Q: What surface does the binder cover? The target is a DUF5376 family protein from Moraxella, possibly one domain of it: MNINFFYKESETFKDGVFRPIAVCDGINKNYEIFCEYISELDIEFTKNIICNINESNFSFNISSESWGCEIDGDFIKIYFLYDEENPDYTSFISLNDFKFIINAWMDFLVKEDRNGVRLSLNSP

The starting nanobody is: QVQLQESGGGLVEAGGSLRLSCLGSGLPFVSFIAGWFRQAPGKEREFVASIGSRGRGTNYADSVKGRFTISRDNAKNTVYLQMSSLKPEDTAVYYCAGERKYGDAVWGQGTQVTVSS

A model of the two together, with the target as the first chain:
């Protein structure tokens, strides 16, 4: 399982704006939805997520604009805010994978790495 | 399948305003880069405005800068184009478009905007 971070200009709009995106290689829906969630996170919000997880004692909403995100024991539940009960739009990611990937996303955004980043995961 | 449906076109006098809407269906449109193109009779389709999935990263053609504003309402799965200070040269069919990082562009059927002098 691999997740790729890179900057992309829209092929349709060709607007000169390169936007950071996260894309999952393969067929794991949990990580596909997680990549949709990550792609909505800017530097400031990503930093706040990391800080709140590290402190564990603070309530902080870690939901993105479109995706609800809740800590549930050792797992993170991600769900679509505008269809919350639809299992096709629901993802469960281990807290350890969430932490690893979100920190990598922060590093990627801070560096503005135009060559991209590839993360290898052991998840099935 | 994602489908896009434009509305809000019509006839308006020069100097007037219109608000176009683009409603997505089939999948969450909120994760798309979205925007508007227009095509006047006998001309090529041209870019008007775009907006990123979080409503950030807006861009405008020079010909509409300062007069048009693109926005989105993710709760309604809708993208808007507020057009102000309309000119006869803004007369065109306006097309909504969306692009997801895994797929090809999706286009609406278009809505006519006619600006009379």
């Amino acid at each position: 399982m691999n997740i790729n971070f890179f900057y992309k200009e829209s092929e349709t709009f060709k607007d000169g704006v390169f936007r950071p995106i996260a894309v999952c290689d393969g067929i794991n829906k949990n990580y596909e939805i997680f990549c949709e969630y990550i792609s909505e996170l800017d530097i400031e919000f990503t930093k706040n997520i990391i800080c709140n997880i590290n402190e564990s004692n603070f309530s902080f909403n870690i939901s993105s604009e479109s995706w609800g995100c809740e800590i549930d024991g050792d797992f993170i539940k991600i769900y679509f805010l505008y269809d919350e009960e639809n299992p096709d739009y629901t993802s469960f990611i281990s807290l350890n994978d969430f932490k690893f990937i979100i920190n990598a996303w922060m590093d990627f955004l801070v560096k503005e790495d135009r060559n991209g980043v590839r993360l290898s995961l052991n998840s099935p | 399948q994602v489908q896009l449906q434009e509305s809000g076109g019509g006839l308006v006098e020069a100097g007037g305003s219109l608000r176009l809407s683009c409603l997505g269906s089939g999948l969450p449109f909120v994760s798309f880069i979205a925007g508007w193109f227009r095509q006047a009779p006998g001309k090529e389709r041209e870019f008007v405005a775009s907006i990123g999935s979080r409503g950030r990263g807006t861009n405008y053609a020079d010909s509409v800068k300062g007069r048009f504003t693109i926005s989105r309402d993710n709760a309604k799965n809708t993208v808007y184009l507020q057009m102000s200070s309309l000119k006869p040269e803004d007369t065109a069919v306006y097309y909504c478009a969306g692009e997801r990082k895994y797929g090809d562009a999706v286009w609406g059927q278009g809505t006519q905007v006619t600006v009379s002098s």

A: It covers several strands, their neighboring loops and an acidic stretch of helix. Structures and outcomes alike come from computed models of the interface, not measurements. Numbering runs sequentially along each chain, without an antibody scheme. Mutations are always in the binder, and the parent is the best design so far.

Q: With A34→M in CDR1 and G57→S in CDR2, is the design predicted to hold on as well as before?

A: About as well, though its pose is uncertain, so the parent stays. Binder A34 only grazes target F13, and G57 hydrogen-bonds to target R19 through its backbone, which serine could also do.

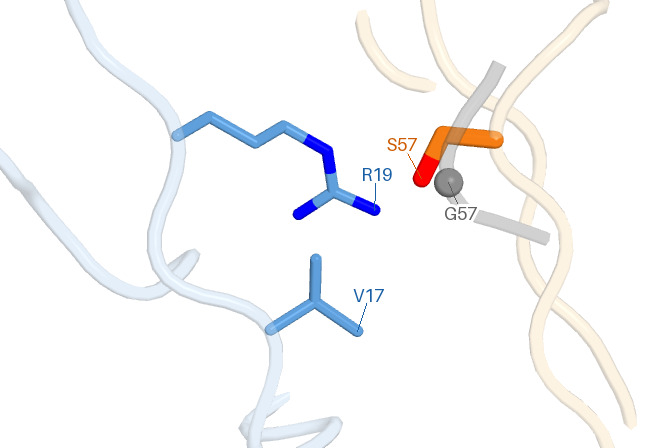
G57→S near target V17 and R19, with the old side chain gray, the new one orange and target residues blue. In every panel, a dashed line is a polar contact in that particular model; the text goes by what most predictions agree on, which may be fewer bonds.

Q: Is G35→A in CDR1 with R54→Y in CDR2 a predicted downgrade?

A: Yes, and no reliable pose emerges. Binder R54 forms salt bridges with target D42 and E65, which neutral tyrosine cannot. Alanine also adds bulk near target F13, so either mutation could be responsible.

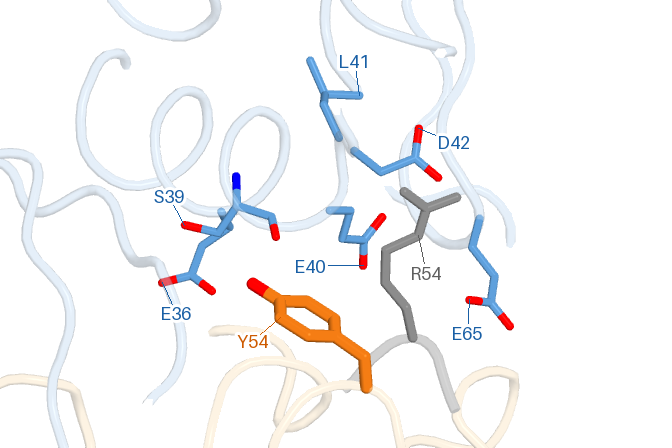
R54→Y near target E40, D42 and E65.

Q: How do I33→H in CDR1 and E99→Q, Y102→L and A105→N in CDR3 affect predicted affinity?

A: Negatively, with the placement unresolved. Binder E99 hydrogen-bonds to the target's S10–T12 loop, and losing its charge may weaken that hold. But the other three also alter packing, against target F13, V23 and T12.

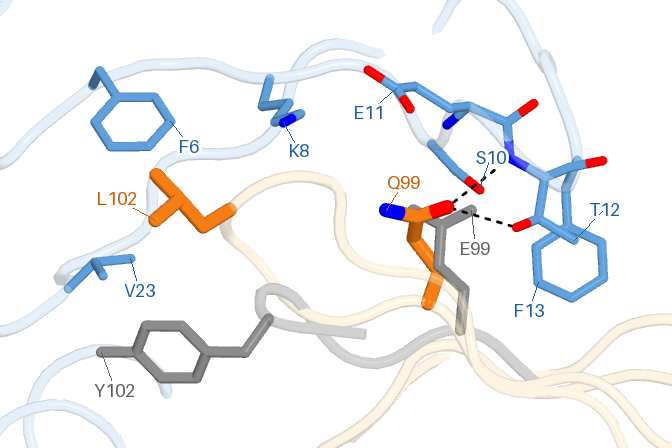
E99→Q and Y102→L near target S10, T12 and V23.

Q: Do V30→S and I33→W in CDR1 preserve the modelled grip?

A: Yes, roughly, and the parent stays. Serine trades packing on target S66 and F80 for a hydrogen bond to S66. Tryptophan reaches target K8, E9 and I21 but leaves F13. The gains and losses may cancel.

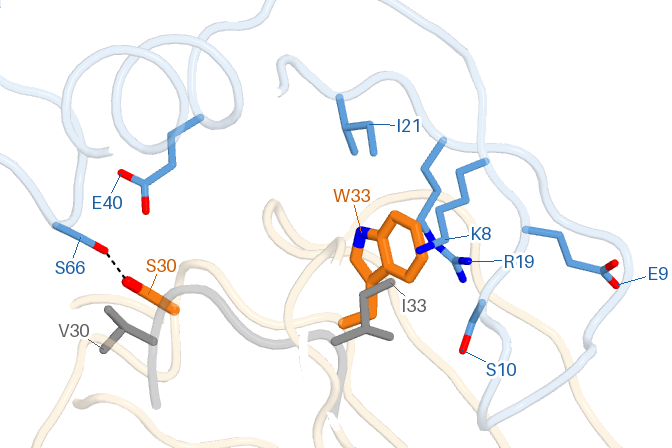
I33→W and V30→S near target K8, R19, I21 and S66.

Q: Should we expect a step down from G35→S, S53→Y, R56→L and K101→V, spread over all three CDRs?

A: Yes, and the pose is doubtful. The parent's R56 and K101 pair with target D42 and E36, and hydrophobic replacements forfeit both salt bridges. Positions 35 and 53, previously marginal contacts, also grow, so the cause stays open.

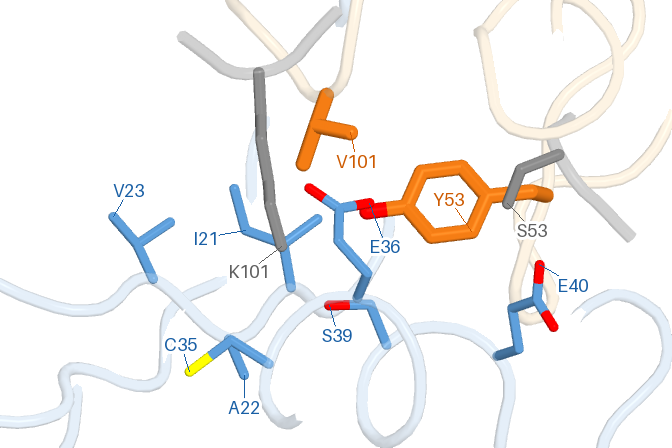
K101→V and S53→Y laid onto the parent's pose, near target I21, E36 and S39.

Q: What is the computed effect of S50→T and G57→W in CDR2, with E99→Y and Y102→T in CDR3?

A: Negative, with no dependable pose. Tyrosine probably cannot reproduce binder E99's hydrogen bonds to the target loop. Tryptophan may crowd target R19, while the threonines alter contacts with target F13, D15 and V23.

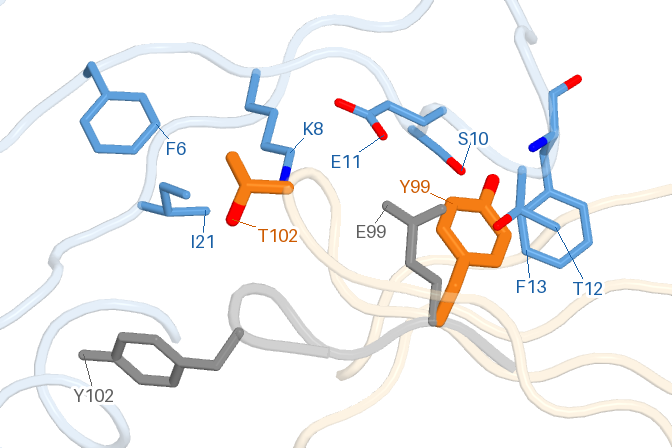
E99→Y and Y102→T laid onto the parent's pose, near target S10, T12 and I21.

Q: Is binding predicted to hold up with I33→L and A105→P?

A: Yes, about equally, so neither is kept here. Leucine, similarly sized and hydrophobic, packs against target S10, F13 and R19 as isoleucine does. Proline only brushes target T12, where alanine packs.

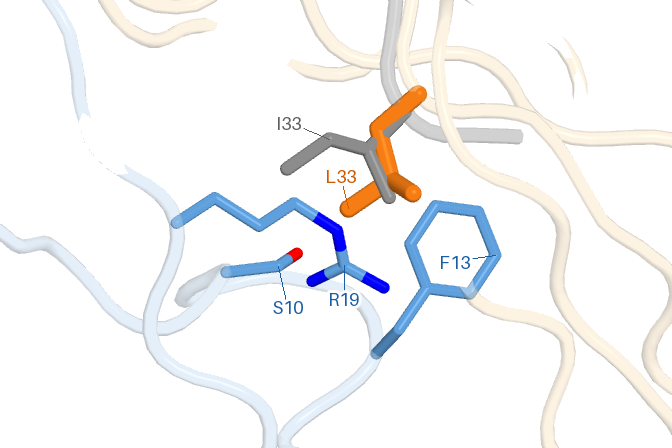
I33→L near target S10, F13 and R19.

Q: Do the predictions count R54→Y and R56→Y, with E99→I and R100→F, as a downgrade?

A: They do, without settling on a pose. The binder gives up CDR2's salt bridges to target D42 and E65, and E99's side-chain hydrogen bonds. R100 hardly meets the target, so the other losses seem likelier causes.

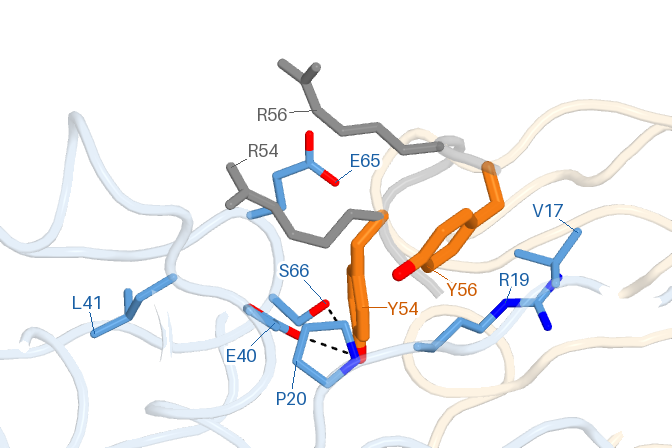
R54→Y and R56→Y near target R19, E40 and E65.

Q: Is the expected effect of S31→N in CDR1 and S50→Y in CDR2 positive, negative or null?

A: Essentially null, so the parent stays. Asparagine adds hydrogen bonds to target E36 and S66. Tyrosine keeps serine's contacts with target F13 and D15 and packs on D15 too. However, binder N59 and A97 lose packing on that pair, perhaps offsetting the gains.

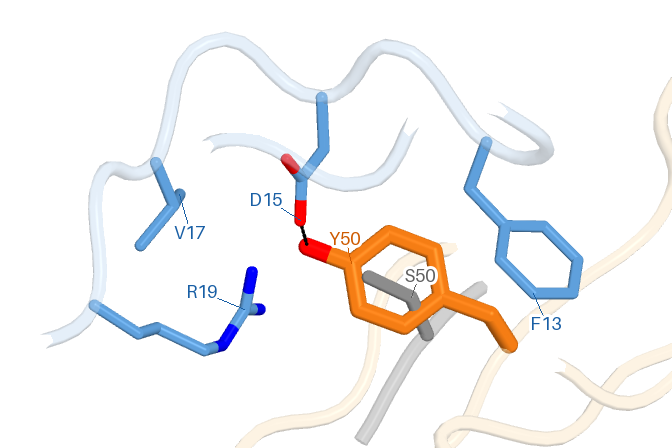
S50→Y near target F13, D15 and R19.

Q: With G35→S, plus G52→A, R56→K and N59→R in CDR2, does the modelled binder hold on as well?

A: No, less well, and its position is unclear. Lysine preserves the charge facing target D42, but arginine may disturb binder N59's hydrogen bond to the target's D15 backbone. The two glycines, near target F13 and R19, may lack room to grow.

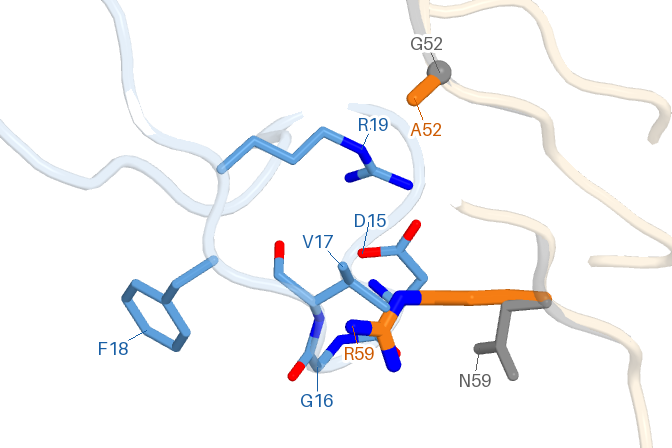
N59→R and G52→A laid onto the parent's pose, near target D15, V17 and R19.

Q: Is P28→F in CDR1 with G55→R in CDR2 a predicted step backward?

A: No, an upgrade, and this becomes the parent. Proline packs on target F80 and Y89, whereas phenylalanine meets W67, another aromatic partner. Arginine, replacing a glycine with no steady contact, only skims target E65, though its charge may suit that acidic region. Neither mutation can claim the gain alone.

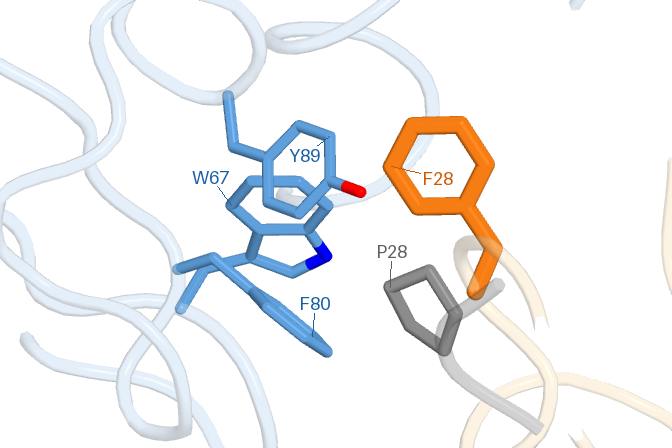
P28→F near target W67, F80 and Y89.

Q: What do S31→L, I33→L, R54→A and K101→Y do to computed affinity?

A: They raise it, and all four carry forward. Tyrosine exchanges lysine's salt bridge and hydrogen bonds for packing on target E36 and S39, retaining I21. Alanine loses the salt bridge to target E65 but keeps a backbone hydrogen bond there. L31 drops a hydrogen bond to E36, and L33 packs as before.

Meanwhile, binder V30 gains target E36 and W67, F32 gains target K8, and F28 leaves W67. Rearranged packing may outweigh the lost polar contacts.

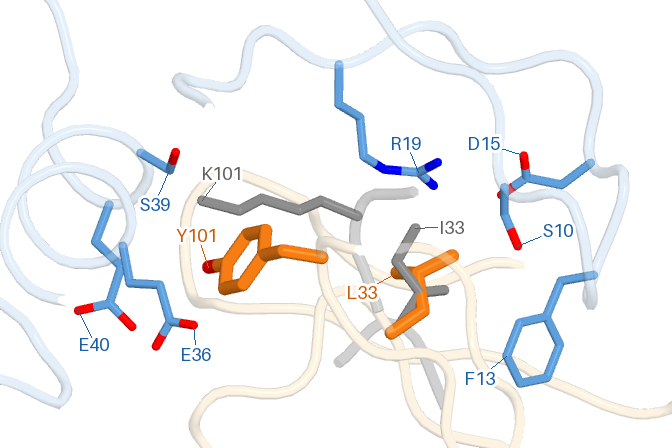
K101→Y and I33→L near target F13, R19, E36 and S39.

Q: Is the grip expected to match the parent's with G35→V and E99→H?

A: No, it weakens, and the pose shifts. Valine now packs on target F13. Histidine keeps a hydrogen bond to target S10 but loses glutamate's salt bridge to K8 and hydrogen bonds to E11 and T12. That loss, or crowding by valine, could explain the result.

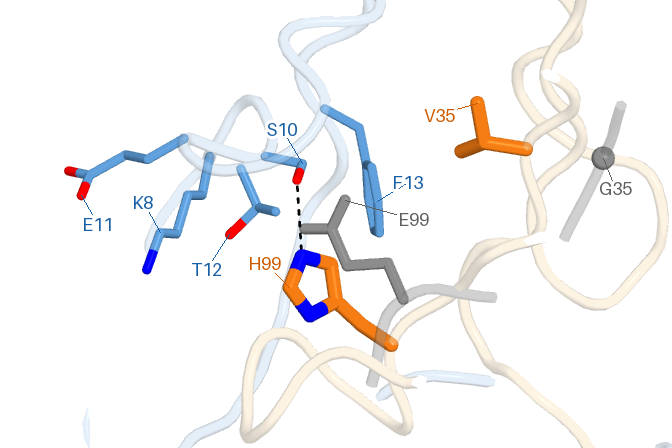
E99→H and G35→V near target K8, S10, T12 and F13.

Q: Would F29→I in CDR1 with A105→S in CDR3 be a downgrade in the models?

A: No, an improvement, and both are kept. Binder F29 makes a backbone hydrogen bond to target S66, whereas isoleucine packs on F80 and Y82, a natural match for a hydrophobic side chain. Serine adds a hydrogen bond to target T12. Binder R55 and Y102 also gain bonds to the target backbone, so credit may be shared.

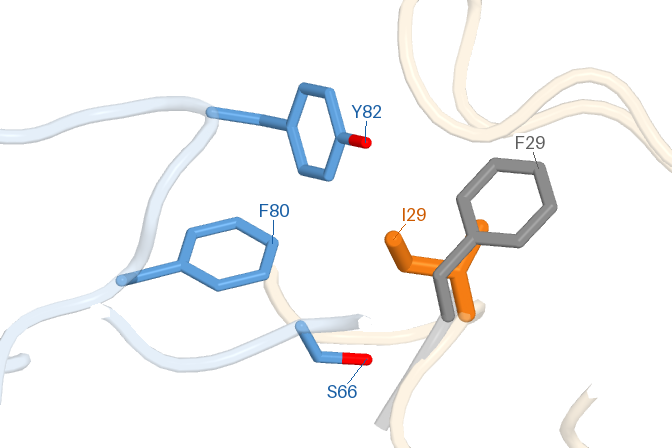
F29→I near target S66, F80 and Y82.

Q: Which way do A34→M and R100→D move predicted affinity?

A: Upward, and both carry forward. The contacts do not explain it: before and after, these positions only graze target F13 and K8, respectively. Binder E99 gains packing on target E11, but S105 loses its hydrogen bond to T12.

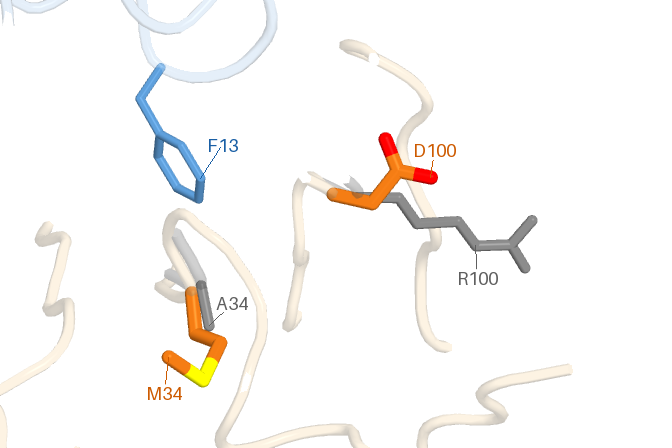
A34→M and R100→D, with target F13.

Q: Which design is best overall?

A: That last one, predicted to bind far better than the start, with a confidently modelled interface: QVQLQESGGGLVEAGGSLRLSCLGSGLFIVLFLMGWFRQAPGKEREFVASIGSARRGTNYADSVKGRFTISRDNAKNTVYLQMSSLKPEDTAVYYCAGEDYYGDSVWGQGTQVTVSS

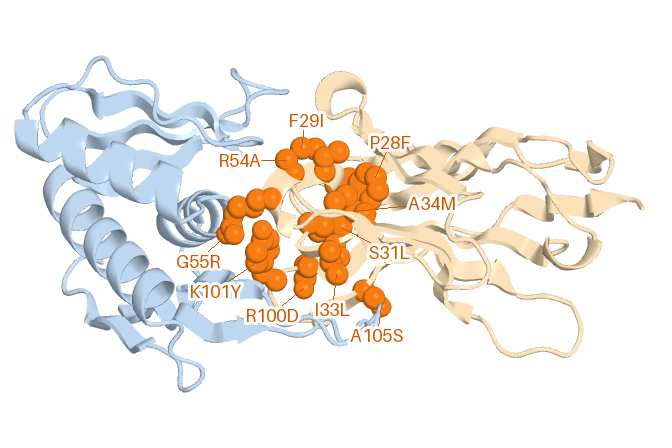
The final complex, with the target pale blue, the binder pale orange and side chains that differ from the start as orange spheres.

Q: What does this target want from a binder?

A: The predictions favor hydrophobic side chains at binder 27, 29 and 30 against the target's aromatic W67, F80, Y82 and Y89. They also favor binder L33, F37 and F47 around target F13, and F32, Y101 and Y102 along the strand carrying target I21 and V23.

The main polar anchor appears to be glutamate at binder 99, pairing with target K8 and hydrogen-bonding to the S10–T12 loop. Binder R55 and R56 bond to the target backbone, and framework R72 pairs with target E65. The starting salt bridges from binder 54 and 101 appear dispensable.

The models discourage replacing binder E99 or R56, or enlarging G35. Every design doing so fares worse, although each carries other mutations too.